# A minibinder against a DUF1349 protein

The target is a DUF1349 domain-containing protein from Actinomycetota, and the sequence used here may cover just one of its domains.

Target sequence: MDVDIETLTGPLSADAGTDWFIDPATGAATATAPLRLVAPDGDFQLKAHVRAQLSATFDAGALFVHGGPDTWAKLALERSPEGADTIVTVVTRGVSDDANGVAVPVPGETWLRVSRVGGVYAFHHSADGARWSLARLFTLGPVDGHRVGVSSQSPTGDGLTVSFTDVTLDPSTLADVRDSS

The site spans strands and loops. The target's strands contribute W20, F21, D23, A28, T30, F58, K74 and D98, and its loops add A16, G17, D19, A25, T26, T57, P81 and the stretch from P155 to D158.

The binder is a helical miniprotein of 94 residues.

Starting binder: MTLREALRELYTAGYRGHYTEEDLRERYEELREAARDLGGEDGRELRAIEDEFRRLLETPPPRTPEEKLERRKRSNPIILKFRDFYRAYAAKNR

Backbone model:
Amino acid sequence: MDVDIETLTGPLSADAGTDWFIDPATGAATATAPLRLVAPDGDFQLKAHVRAQLSATFDAGALFVHGGPDTWAKLALERSPEGADTIVTVVTRGVSDDANGVAVPVPGETWLRVSRVGGVYAFHHSADGARWSLARLFTLGPVDGHRVGVSSQSPTGDGLTVSFTDVTLDPSTLADVRDSS
Amino acid sequence: MTLREALRELYTAGYRGHYTEEDLRERYEELREAARDLGGEDGRELRAIEDEFRRLLETPPPRTPEEKLERRKRSNPIILKFRDFYRAYAAKNR
Repeated sequence: MDVDIETLTGPLSADAGTDWFIDPATGAATATAPLRLVAPDGDFQLKAHVRAQLSATFDAGALFVHGGPDTWAKLALERSPEGADTIVTVVTRGVSDDANGVAVPVPGETWLRVSRVGGVYAFHHSADGARWSLARLFTLGPVDGHRVGVSSQSPTGDGLTVSFTDVTLDPSTLADVRDSS
Repeated sequence: MTLREALRELYTAGYRGHYTEEDLRERYEELREAARDLGGEDGRELRAIEDEFRRLLETPPPRTPEEKLERRKRSNPIILKFRDFYRAYAAKNR
């Protein structure tokens, strides 16, 4: 099935106080940040060039995998509490399991990739769109009905607009998730 | 400090557990001051949330990791009520 990647391309604005997060301590769920999603069949690689002026803690632009209200994952370019623009991943199976990654070399800018290989998802990031670093390898259970796309968020800020450009969705199978090419 | 600013500072301090007890108490007092003259339905709604939060702050501060987890379980829903109030308030008062 061919999917319409134009729905994923362009600016996506988040209102103040919006997020996707299920607190691991309390189970309290927030699912208010906007999503634009498509439903590819089989294996794929979704890539995007992500740019934003991240000004408040947790401001982010992200690629997003949606399996349901408590089953989802995101790969984000996110402003840290220390004021750095970093790669952050969140995998949610009931509650959110988040991991802080590396700072990006150009503030407010990165390439992000989500790959599906059978029943397994891989998150990668890149400074140039050509050489890729693995951020996370995970599952969300059976993939039937999963959707994938983009999200923006401003959980502690006054709102944010994120640019998603050069968006591609390749229906191929990634041969080696740990190969940096 | 405006009411919008006080609300944002309070829930930001408490969101995702990035606060000290002293930070939360200070932000709460700033909110009380900024919201003093807020009336009507908005004022009643906000004061109800403030009362919940005040009762939490009046309990002893947590010391052990287990106590900190329990504290966070009690504080997090209240912080989210402040966030939801802030979102509605900010939308009306852009």

All structures and effects on binding described here are computed, not measured. Each mutant is made from and compared with the reference, meaning the best design so far. Substitutions always refer to the binder. The first reference is the starting design, which cannot be placed reliably on the target.

## Helix 4 and the loop after helix 1

With Y86H, in helix 4, predicted affinity decreases. Histidine offers a smaller, more polar ring than tyrosine, but neither design has a dependable binding mode from which to read the cause.

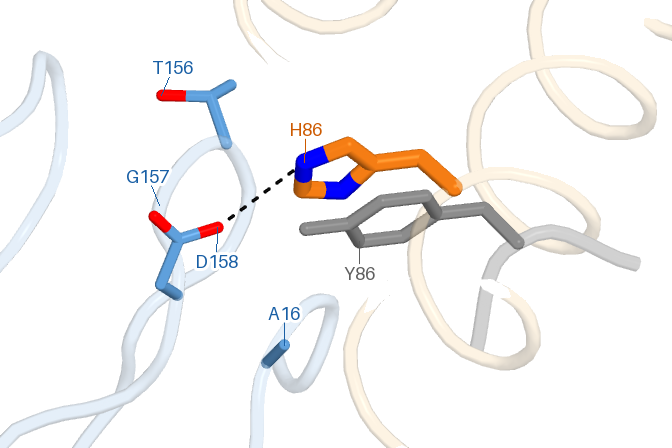
Y86H near target A16, T156, G157 and D158, with the old side chain in gray, the new one in orange and target residues in blue. Throughout, dashed lines are the polar contacts of just the one model drawn; the text goes by what most predictions agree on, which may be fewer bonds.

R16M+Y86H makes the modelled interaction weaker. It pairs the same histidine with the loss of a positive charge in the loop after helix 1. The binder's placement stays uncertain, and the methionine's own effect is unclear.

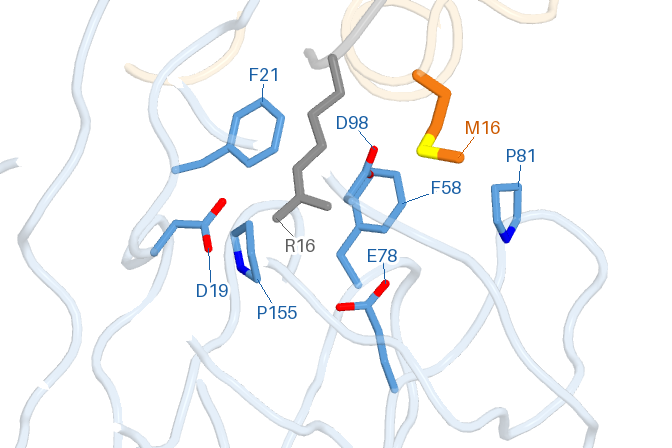
R16M with target residues including D19, F21, F58 and D98.

R83P+Y86H+R87E is predicted to destabilize the complex. Helix 4 loses two arginines and gains a proline, which tends to disrupt helices. Either could add to the cost of Y86H, although there are no trustworthy contacts to check.

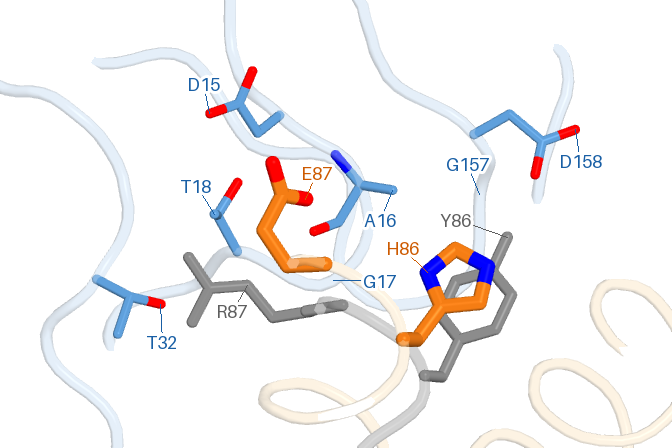
R87E and Y86H near target A16, G17, T32 and D158.

The modelled interface deteriorates with N76R. A short, neutral amide in helix 4 becomes a long, positive side chain, and the binder still finds no clear position.

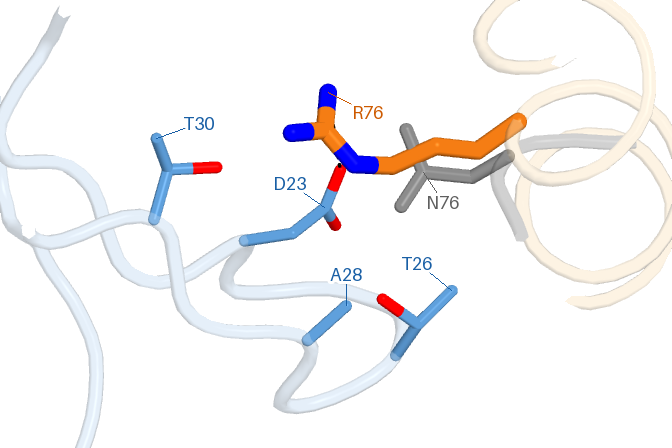
N76R beside target D23, T26, A28 and T30.

K73D, a charge reversal in helix 4, decreases predicted affinity. An added carboxylate may be unwelcome at a site with several aspartates, but this is an inference from chemistry alone.

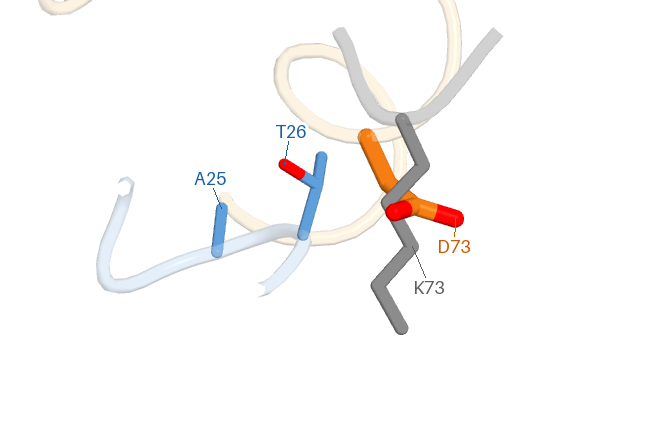
K73D beside target A25 and T26.

K68R leaves predicted affinity about the same. This helix 4 substitution preserves the positive charge and does nothing to settle the binding mode. It is not carried forward.

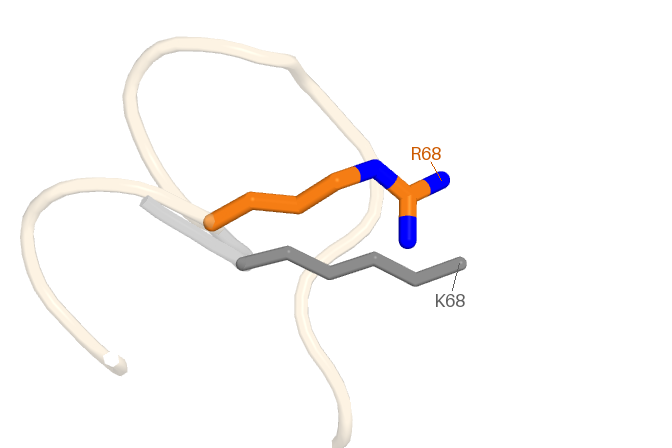
K68R, with no target residue close enough to be drawn.

For R72M+R83A+Y86R, the modelled interaction gets weaker. Helix 4 gives up two arginines and gains one in place of an aromatic ring. With docking still unresolved, the loss cannot be assigned to any one change.

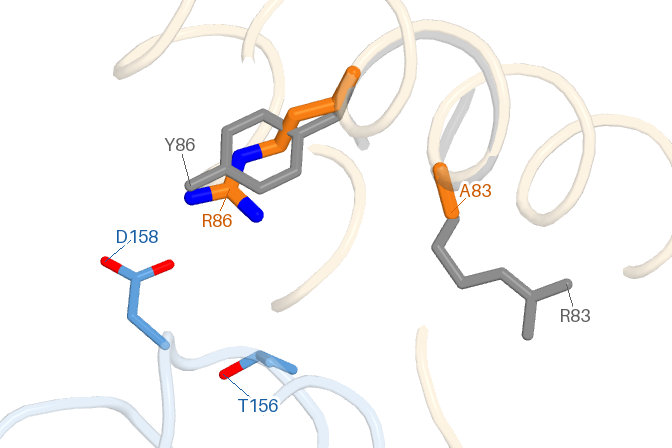
Y86R and R83A near target T156 and D158, with the old binder laid onto the new pose.

R8M+R72M+N76G is predicted to destabilize the complex. It removes positive charges from helices 1 and 4 and introduces a glycine, which may loosen helix 4. The modelled geometry is too uncertain to say which matters.

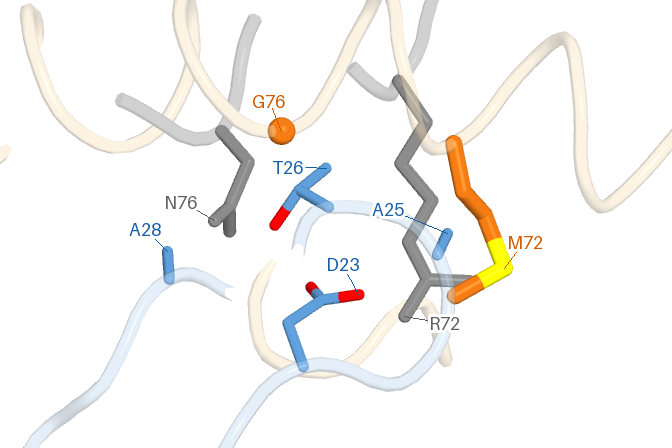
R72M and N76G near target D23, A25, T26 and A28.

## Helix 1 and its adjoining loop

Predicted affinity decreases with T12L+R16L. Leucines replace a small polar residue in helix 1 and the loop arginine, and the extra hydrophobic surface brings no definite binding mode.

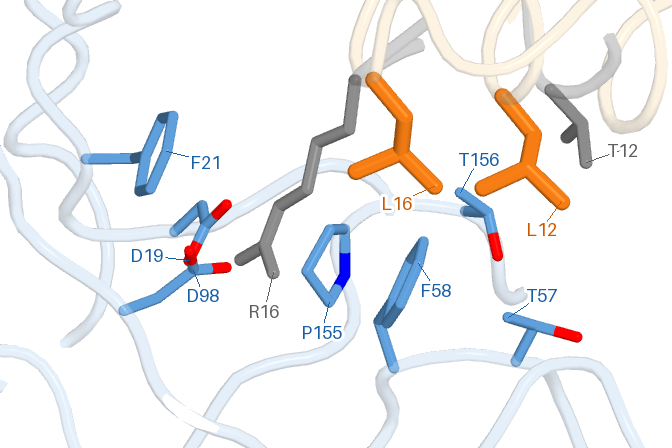
R16L and T12L among target D19, F21, F58, D98 and T156.

With Y11H+R16W, the modelled interface deteriorates. The ring at position 11 in helix 1 shrinks, while the loop trades its charge for a bulky indole. No reliable contacts explain the result, and the starting design remains the reference.

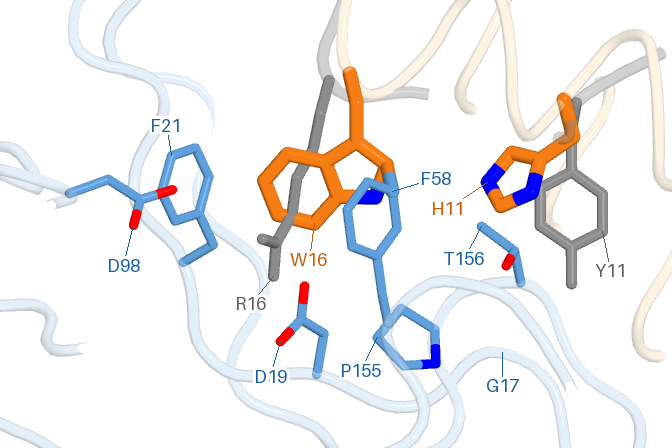
R16W and Y11H near target D19, F21, F58, P155 and T156.

## The early turns of helix 4

R72Y greatly increases predicted affinity, and this mutant becomes the reference. The binder, poorly placed with arginine, now takes a well-defined position. Its Y72 hydrogen bonds to target D23 and rests against target D23, A25 and T26. Tyrosine probably suits this patch because its rigid ring covers small side chains while its hydroxyl can pair with the aspartate.

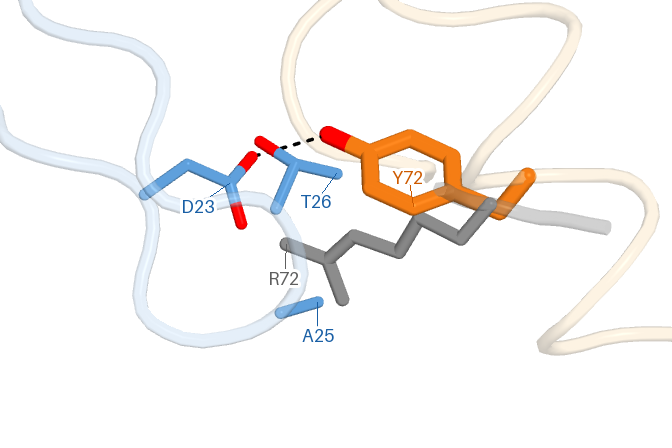
R72Y beside target D23, A25 and T26.

Y72A makes the modelled interaction much weaker. Alanine has neither the hydroxyl to bond with target D23 nor the ring to cover target A25 and T26, and the defined binding mode disappears. The gain from R72Y therefore seems to come from tyrosine itself, since merely being rid of arginine is not enough.

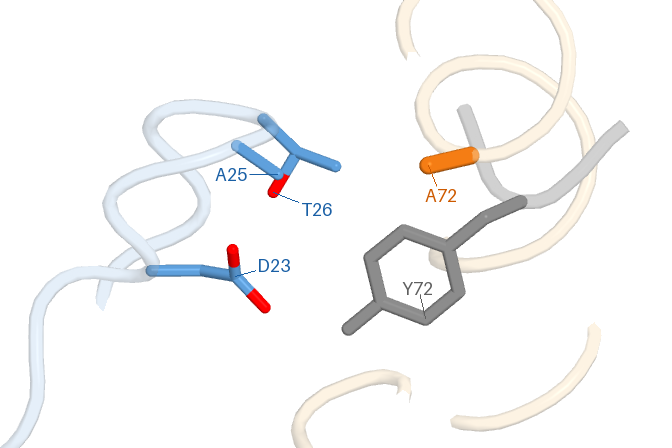
Y72A beside target D23, A25 and T26.

## Helix 1, the loop and the far end of helix 4

R16M+R83H+R94L is predicted to destabilize the complex severely, and the binder's placement again becomes uncertain. In the reference, binder R16 forms salt bridges with target D19 and D98 and lies against target F21 and F58, though it also sits near the like charge of target K74. Binder R83 hydrogen bonds to target T30, while the terminal R94 makes no lasting contact. Methionine cannot form salt bridges, so R16M is a plausible main cause, but it is not tested alone.

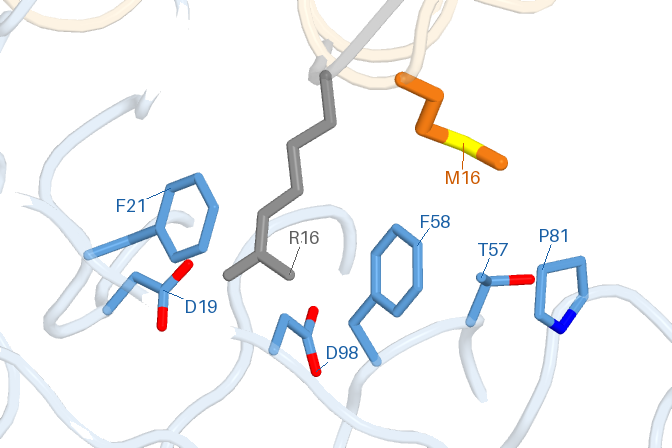
R16M among target D19, F21, F58, P81 and D98.

The modelled interface deteriorates sharply with R8Y+R83L+R87H. Binder R8 in helix 1 forms a salt bridge with target D158 and a hydrogen bond to the backbone of target T156. Tyrosine instead bonds to the backbone of target G17 and G157, without the charge pairing. Binder L83 loses the bond to target T30 and only grazes G17, while binder H87 bonds to the target backbone at G17 in place of A16. The whole binder shifts, and its R16 comes away from target F58. The new hydrogen bonds apparently do not repay these losses.

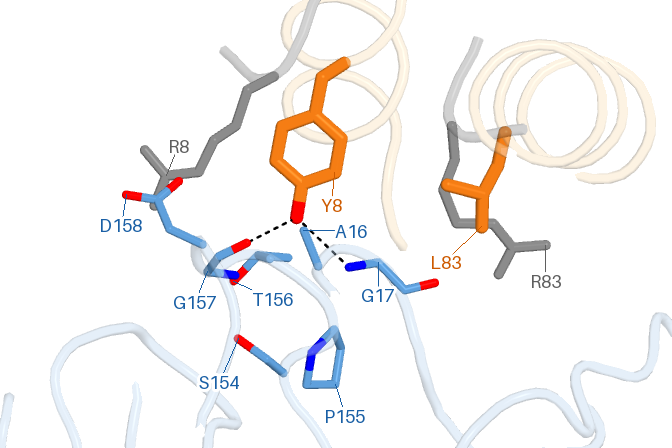
R8Y and R83L near target A16, G17, T156, G157 and D158.

K73Q+Y86H decreases predicted affinity. Binder K73 only brushes target A25 and T26, and glutamine adds a hydrogen bond to the A25 backbone. However, binder Y86 touches target A16 and hydrogen bonds to target D158, whereas H86 holds no steady contact. The shorter ring probably falls out of reach in this design.

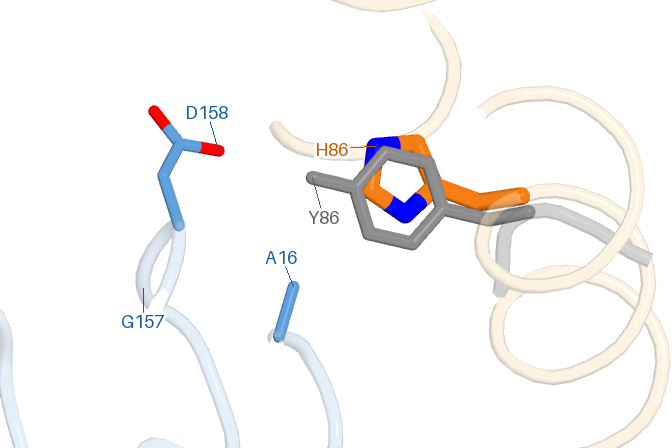
Y86H beside target A16, G157 and D158.

With Y11L+N76S, the modelled interaction gets much stronger, and both substitutions join Y72 in the reference. Binder L11 still lies against target T156 but lacks the tyrosine's hydrogen bond to the backbone of target P155. Binder S76 gives up the asparagine's bond to target T26 and makes only glancing contact with target D23 and T26.

Elsewhere, binder Y86 gains packing and a backbone hydrogen bond at target G157, while binder T12 and R83 stop packing against target T156 and T30, respectively. These contacts do not readily explain so large a gain. Smaller side chains may let the helices settle more comfortably, but neither substitution can be credited separately.

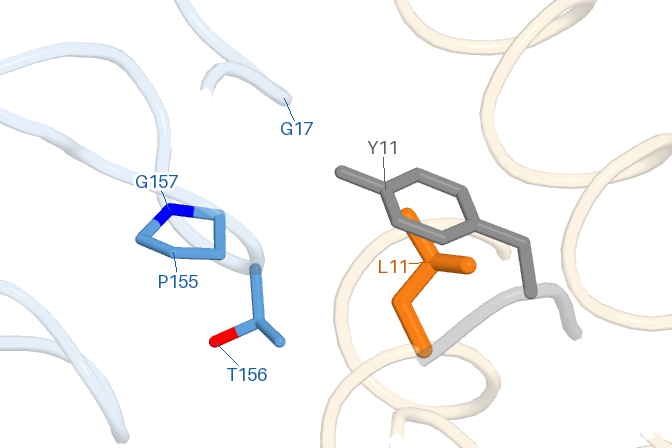
Y11L near target G17, P155, T156 and G157.

R4K+Y86H+R87A is predicted to stabilize the complex, and all three are carried forward. In helix 1, binder K4 touches target D158 without the salt bridge that arginine makes. Binder H86 keeps the hydrogen bond to target D158 and the packing against G157, but loses the contact with target A16 and the bond to the G157 backbone. Binder A87 now sits against target A16, whereas R87 lies on target G17 and T32. Binder R16 is also close to target K74 again.

The contacts give no clear reason for the gain. Every earlier mutant containing Y86H falls below its reference, so histidine may simply be tolerated among these new neighbours.

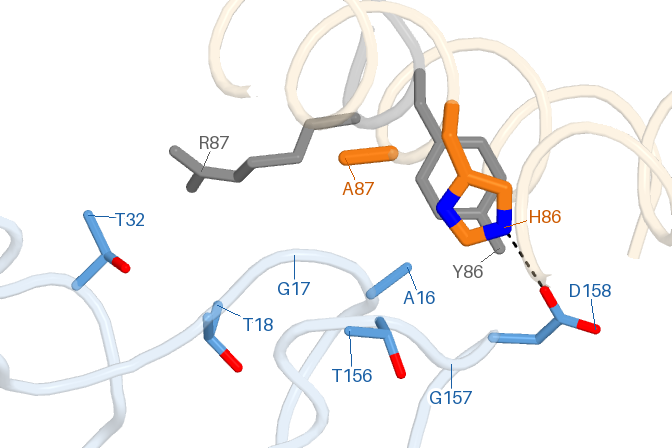
Y86H and R87A near target A16, G17, T32, G157 and D158.

## The whole interface

The best design overall is the starting binder with R4K+Y11L+R72Y+N76S+Y86H+R87A. Its predicted affinity is far higher than that of the start, and its interface is modelled with confidence.

Final binder: MTLKEALRELLTAGYRGHYTEEDLRERYEELREAARDLGGEDGRELRAIEDEFRRLLETPPPRTPEEKLERYKRSSPIILKFRDFHAAYAAKNR

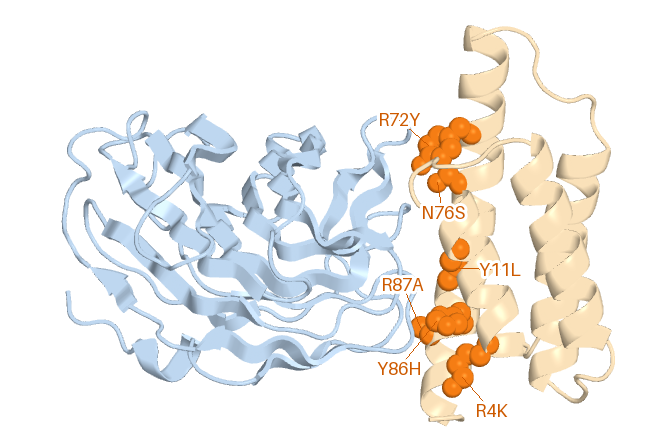
The final complex, with the target in pale blue, the binder in pale orange and side chains that differ from the start as orange spheres.

The predictions most clearly favor tyrosine at binder position 72, where it supplies a hydrogen bond to target D23 and packing against A25. Arginine and alanine both fare far worse there.

They also favor arginine at binder positions 8 and 16, although that evidence comes from combined substitutions. R8 pairs with target D158, and R16 bridges target D19 and D98 while lying against F21 and F58. Binder Y15 and H18, which are never varied, add packing around target F58. Binder R83 provides a hydrogen bond to target T30.

Around the target loop from P155 to D158, the favored binder has leucine at position 11, lysine at 4 and a ring at 86 that can reach D158 with a hydrogen bond. Small side chains at binder positions 76 and 87 accompany these, and all are supported as combinations.

The predictions argue against losing Y72, removing the arginines at 8, 16 and 83, placing aspartate at 73 or arginine at 76, and introducing H86 on its own.